Interviewer: The target is a MerR HTH family regulatory protein from Bacteroidota.

Target sequence: MSAEEMVEVTVFCNYHHIEYTFIDSLEENGLVKLTHVETQKFIPFAELHQVEKMIHMHQDLDINIAGIEAIVNMLQRVEQLQHENAKLKNQLRLYIHEL

Starting minibinder: MSRLERAIDAEIALLDRQIRELEPYADSPEAREVTEHLEMYKDYFSSLRSRAERSRKSGKASKEERERQSFALRVFRSSMRRLLRKYERFMRRQ

Folding the sequences together gives this model.
Amino acid sequence: MSAEEMVEVTVFCNYHHIEYTFIDSLEENGLVKLTHVETQKFIPFAELHQVEKMIHMHQDLDINIAGIEAIVNMLQRVEQLQHENAKLKNQLRLYIHEL
Amino acid sequence: MSRLERAIDAEIALLDRQIRELEPYADSPEAREVTEHLEMYKDYFSSLRSRAERSRKSGKASKEERERQSFALRVFRSSMRRLLRKYERFMRRQ
């Protein structure tokens, strides 16, 4: 298994001035996937953008974990609908050209 | 001593040197932060070193356990790259 670039959770939390327990809560609720190595936790680089957005929701907008989970689920649904919409528009364009 | 143990020992020695080189700059908040994080990684490597030694001496380290230890070394090294660049930038300014 190759090691992808990661950020250690304690270092990350110090940088963002956020409690380690908040990151634990995100993982516990399935909102982030952490890599566990020995007794330490690491955030894969691919996850950083999403974690930073969730930190913003918490720190700047005062949204709790339940609210963050609801927002993340709604955003996933919006993305699904946007994908379906783009697909339908593309199919309509093909039918018009067929005529 | 295993190849893994030697690699971990090399990392610890490097971290010890860097921590010592930062000692004259203890008045700087930046130097204190870098030192704190270097010490944190030294603790990680020391713990891994002890586990690697125990596994070797027990004679019963599974393939999976050896792979986990190797992966841990790689993750610690990889996650430390940013810290080491920060250390280097700080020292250049001195």

All structures, and all verdicts on binding, are computed rather than measured.

The first step is L48N, in the binder's second helix, where Leu48 only grazes the target's Glu38. What happens?

Designer: The calculation disfavors it, and the starting design remains the current lead. The variant has no reliably predicted binding position. So faint a contact hardly explains that, though asparagine may support the helix less well than leucine.

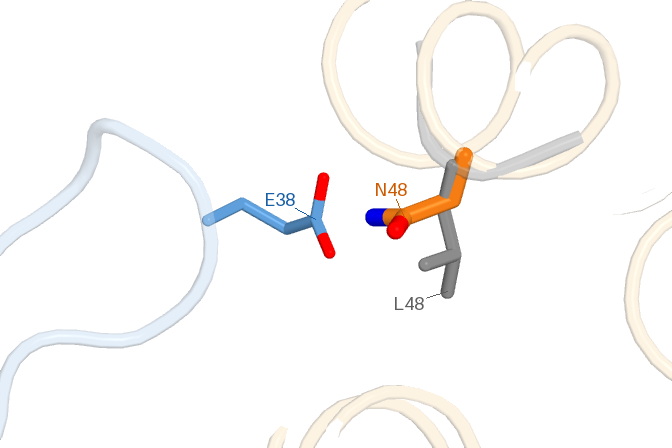
L48N is overlaid on the earlier pose near target Glu38, with the old side chain gray, the new one orange and target residues blue. The close-ups each come from a single predicted structure, whose polar contacts are dashed; the description keeps to bonds found in a majority of the models.

Interviewer: In the binder's third helix, Arg82 has no steady contact with the target. How does R82W fare?

Designer: It is favored and becomes the current lead. Trp82 packs against the target's Val7, Val11 and Phe45, and the binder's Leu83 now reaches Val11 too. The broad indole ring probably covers a hydrophobic patch that charged arginine leaves unused.

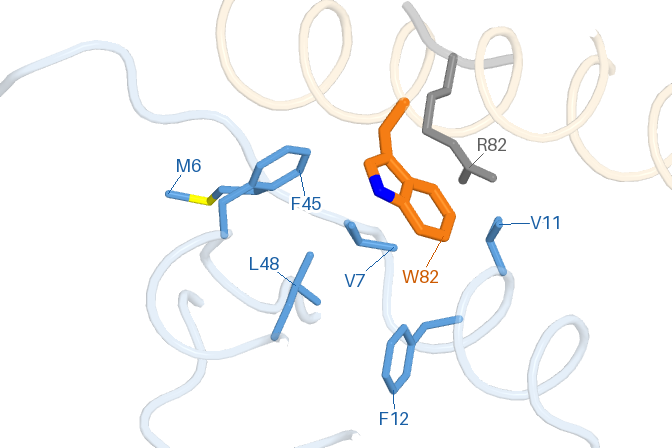
R82W is shown with target Met6, Val7, Val11, Phe12, Phe45 and Leu48.

Interviewer: One turn back, the binder's Ser79 rests against target Val7 and Phe42. What about S79Y?

Designer: That mutation is strongly disfavored, so serine stays. No dependable arrangement of the complex emerges. The likely trouble is space, since a tyrosine ring needs far more room than serine does.

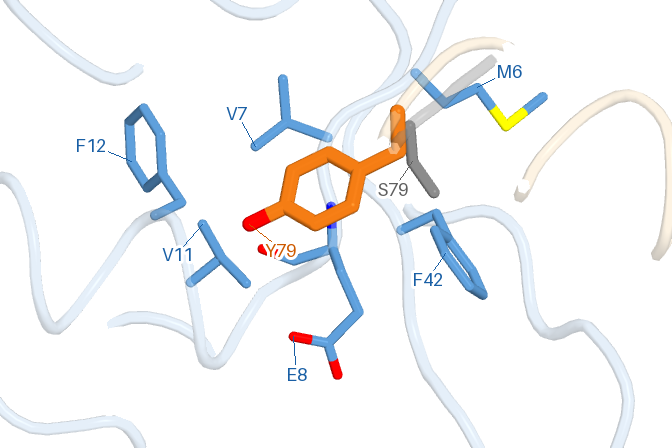
S79Y is overlaid on the earlier pose among target residues including Val7, Glu8 and Phe42.

Interviewer: Tyr41, in the binder's second helix, lightly brushes target Glu8 and Val11. What does Y41R do?

Designer: The calculation strongly disfavors it, and Tyr41 is kept. Arginine might seem a natural partner for that glutamate, but the variant cannot be placed with confidence. The aromatic ring may support the interface more than its light contacts suggest.

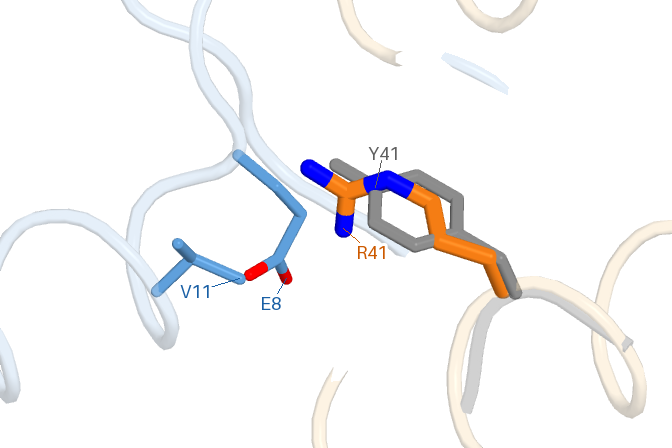
Y41R is overlaid on the earlier pose beside target Glu8 and Val11.

Interviewer: The binder's Ser78, in the third helix, hydrogen-bonds to the backbone of target Met6. How does S78Y come out?

Designer: It is disfavored and is not carried forward. Its binding position is uncertain, but a tyrosine hydroxyl sits much farther from the helix than serine's and probably cannot make the same short link.

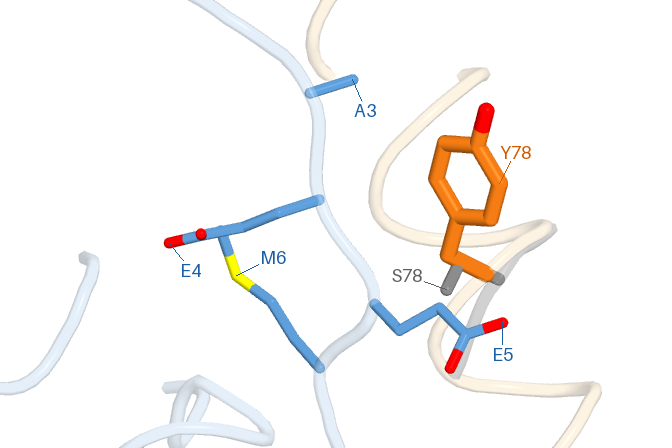
S78Y is shown with target Ala3, Glu4, Glu5 and Met6.

Interviewer: Back at the binder's Ser79, against target Val7 and Phe42, what happens with S79D?

Designer: It is disfavored by a wide margin, and serine again stays. The prediction settles on no clear complex. Aspartate is much smaller than tyrosine, but this site may be both too tight for it and too sheltered for a charge.

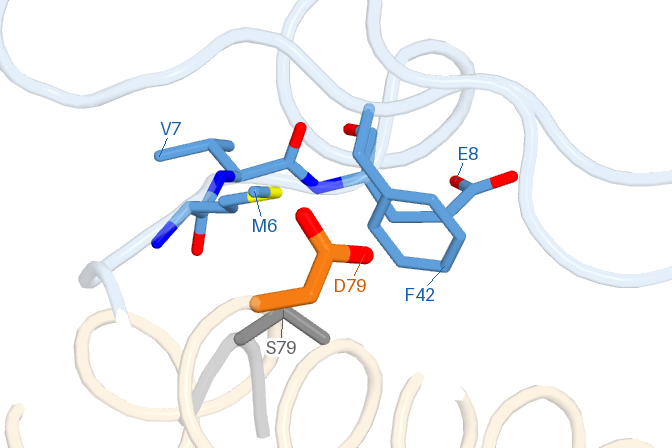
S79D is overlaid on the earlier pose with target Met6, Val7, Glu8 and Phe42.

Interviewer: Arg74, in the binder's third helix, hydrogen-bonds to the backbone of target Met1 and leans on target Ala3. And R74M?

Designer: It is probably disfavored, so the current lead keeps arginine. Met74 still touches target Ala3, but the hydrogen bond is gone, as is the contact between binder Leu83 and target Val11. Arginine's polar tip may be useful here.

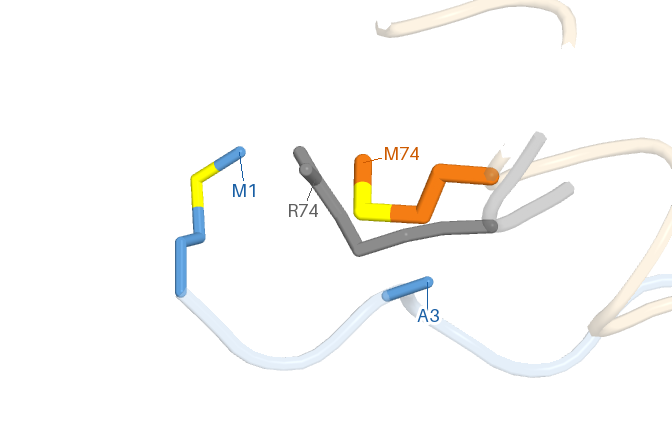
R74M is shown beside target Met1 and Ala3.

Interviewer: What about S78D, at the binder serine that bonds to the backbone of target Met6?

Designer: The calculation strongly disfavors it, leaving Ser78 in place. There is no trustworthy structure to inspect. Charged aspartate cannot donate a hydrogen bond as serine can, and it may be repelled by the target's backbone oxygens or its nearby Glu4 and Glu5.

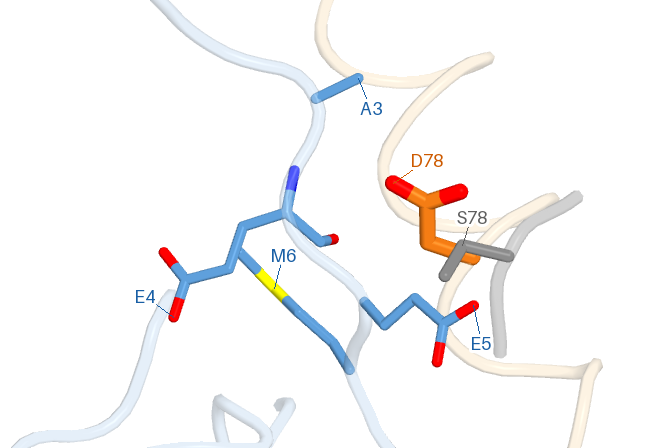
S78D is overlaid on the earlier pose with target Ala3, Glu4, Glu5 and Met6.

Interviewer: Phe76, in the binder's third helix, lies against target Val37, Glu38 and Phe42. How does F76Y fare?

Designer: It is strongly favored and joins R82W in the current lead. Tyr76 keeps the packing against target Phe42 and hydrogen-bonds to Gln40, giving up Val37 and Glu38. Nearby, binder Phe71 gains contact with target Glu4, and binder Arg74 trades its packing on target Ala3 for a salt bridge to that glutamate. The gain plausibly comes from a ring that both packs and places a hydroxyl well, along with those adjustments.

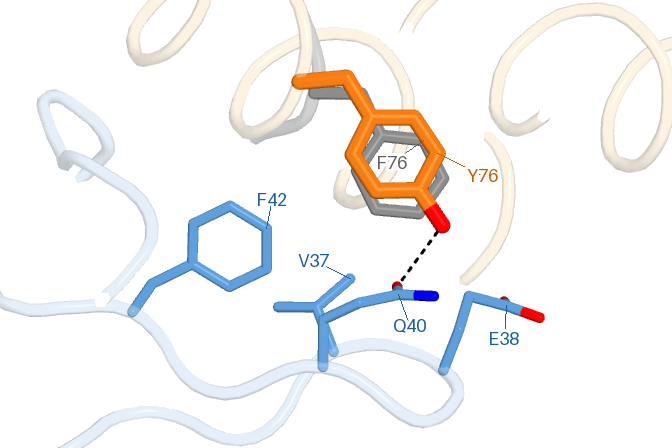
F76Y is shown with target Val37, Glu38, Gln40 and Phe42.

Interviewer: In the binder's second helix, Tyr44 hydrogen-bonds to target Glu8 and packs against both it and Gln40. What does Y44R do?

Designer: The calculation favors it, and it is carried forward. Arg44 forms a salt bridge with target Glu8 and still lies against Gln40, so charge pairing is the likely benefit. Binder Ala72 also gains contact with target Glu38, while binder Glu33 loses a hydrogen bond to target Asn14 and binder Phe71 leaves target Thr35.

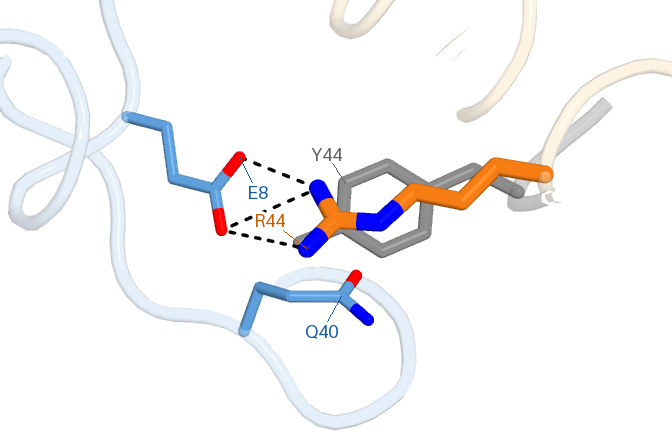
Y44R is shown beside target Glu8 and Gln40.

Interviewer: The binder's Tyr76 bonds to target Gln40 and packs against Phe42. What happens with Y76H?

Designer: Histidine is disfavored, so tyrosine stays. His76 keeps both interactions, but binder Tyr41 loses a hydrogen bond to target Glu8, and binder Ala72 parts from target Glu38. Perhaps the shorter side chain reaches its partners only by shifting the binder slightly.

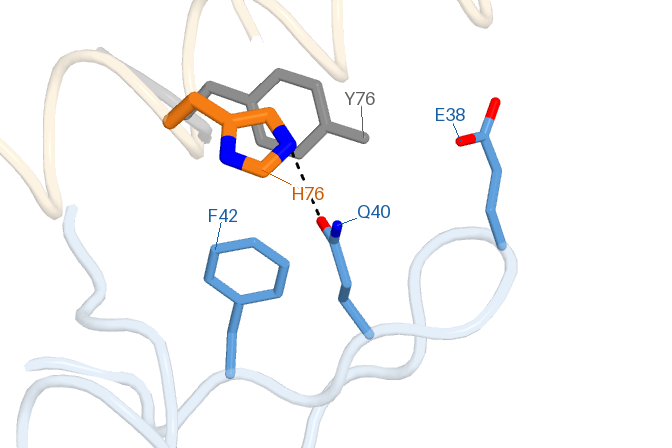
Y76H is shown with target Glu38, Gln40 and Phe42.

Interviewer: Phe71, in the binder's third helix, now touches target Glu4 and Val37. How about F71L?

Designer: The calculation is about neutral, and the current lead keeps phenylalanine. Leu71 touches the same residues, although binder Ser79 loses its contact with target Phe42. A nonpolar side chain seems to serve here without being aromatic.

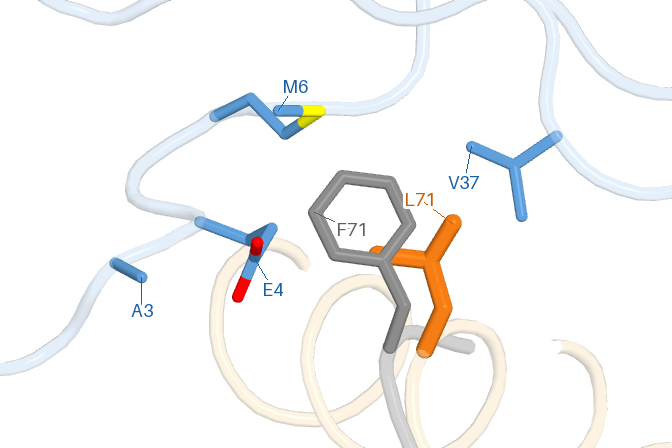
F71L is shown with target Ala3, Glu4, Met6 and Val37.

Interviewer: In the current lead, Ser78 hydrogen-bonds to the target backbone at Glu4 and Met6. What does S78Q do?

Designer: It is heavily disfavored, and serine is retained. Gln78 packs against target Glu4 and bonds to its backbone, but loses the bond to Met6. Binder Phe71 gains contact with target Thr35, and binder Tyr76 with target Val37 and Gln40. However, the binder's His37 and Tyr41 both leave target Val11, and Tyr41 loses its bond to target Glu8. Taken with tyrosine and aspartate, this suggests that serine's small hydroxyl lets the binder seat closely.

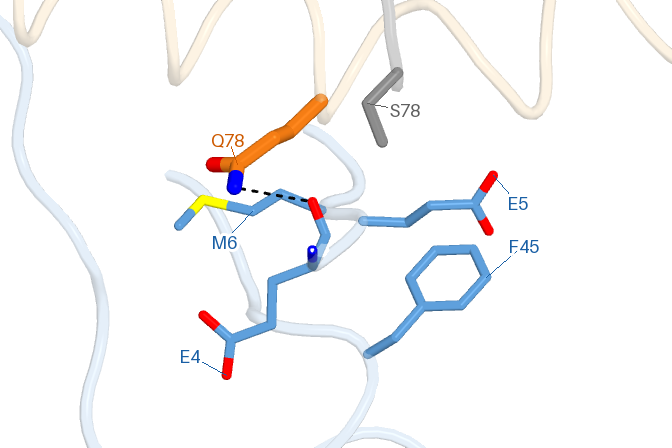
S78Q is shown with target Glu4, Glu5, Met6 and Phe45.

Interviewer: Arg66, early in the binder's third helix, makes no lasting target contact. What about R66K?

Designer: It is neither favored nor disfavored, and arginine stays. Lys66 has no steady partner on the target either, so exchanging positive side chains here presumably leaves the interface alone.

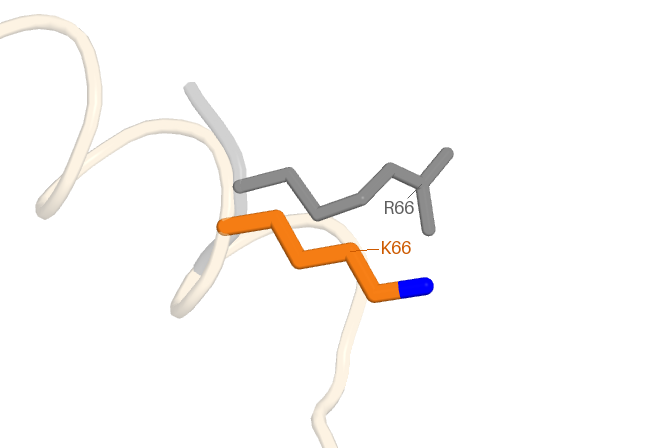
R66K is shown with no target residue close enough to draw.

Interviewer: The binder's Leu83, beside Trp82, packs against target Val11. How does L83G come out?

Designer: The calculation finds little difference, so the current lead keeps leucine. Gly83 scarcely reaches that valine, which suggests that leucine's contact adds little to predicted binding.

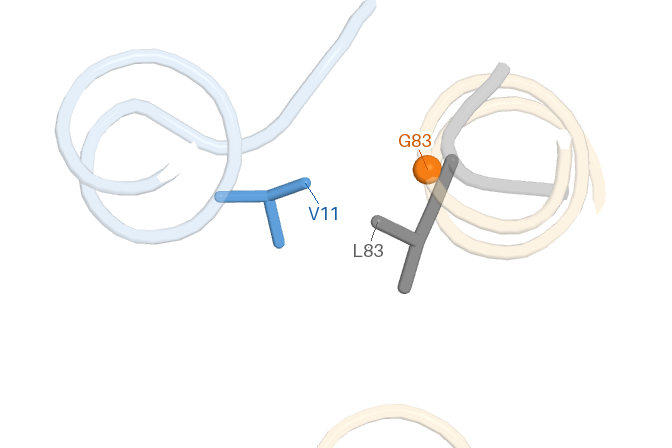
L83G is shown beside target Val11.

Interviewer: Glu33, in the binder's second helix, now only skims target Asn14. What happens with E33I?

Designer: The result is essentially unchanged, and the mutation is not kept. Ile33 makes no steady target contact, and binder Tyr41 loses its packing against target Val11. Position 33 appears to be peripheral.

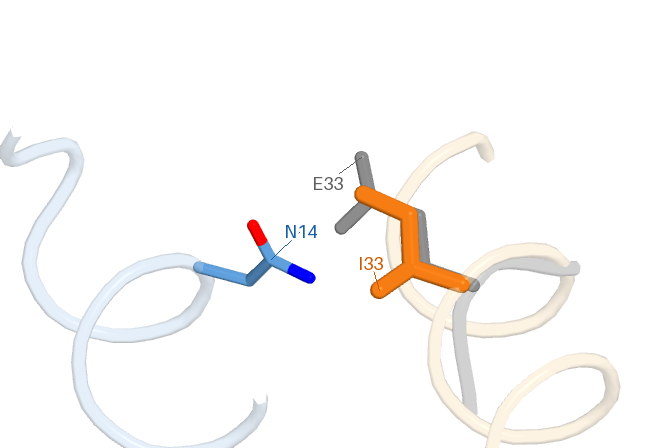
E33I is shown near target Asn14.

Interviewer: Which design is best overall?

Designer: The one carrying R82W, F76Y and Y44R. The calculation strongly favors it over the start, and its interface is predicted with confidence.

Final sequence: MSRLERAIDAEIALLDRQIRELEPYADSPEAREVTEHLEMYKDRFSSLRSRAERSRKSGKASKEERERQSFALRVYRSSMRWLLRKYERFMRRQ

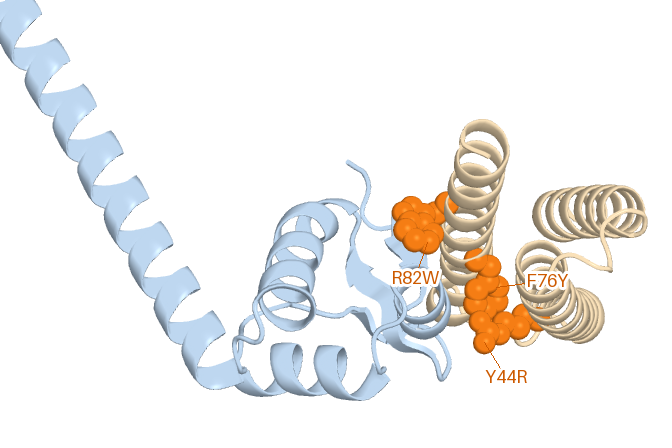
The final complex has the target in pale blue and the binder in pale orange, with the side chains from Y44R, F76Y and R82W as orange spheres.

Interviewer: What does this target want from a binder?

Designer: The predictions favor a large aromatic residue at binder position 82, where tryptophan ends up covering the target's Val7, Val11, Phe12, Tyr15 and Phe45. At 76 they prefer tyrosine to phenylalanine or histidine, packing against target Phe42 and bonding to Gln40. Binder Val75, which is never varied, adds nonpolar contact with target Met6, Val37 and Phe42.

They also favor small serines at binder positions 78 and 79, close against the target's main chain. The first bonds to the backbone of target Glu4 and Met6, and the second to that of Met6 and Glu8.

Around this center, binder Arg44, Arg51 and Arg74 pair with target Glu8, Glu38 and Glu4 respectively, though Arg51 is untested. A nearby glutamate does not always call for arginine: binder position 41 does better with tyrosine, which bonds to target Glu8 and packs against Val11.

Binder positions 33, 66, 71 and 83 tolerate the mutations tried. The predictions argue against bulk or negative charge at 78 and 79, arginine at 41, asparagine at 48 and, less certainly, methionine at 74.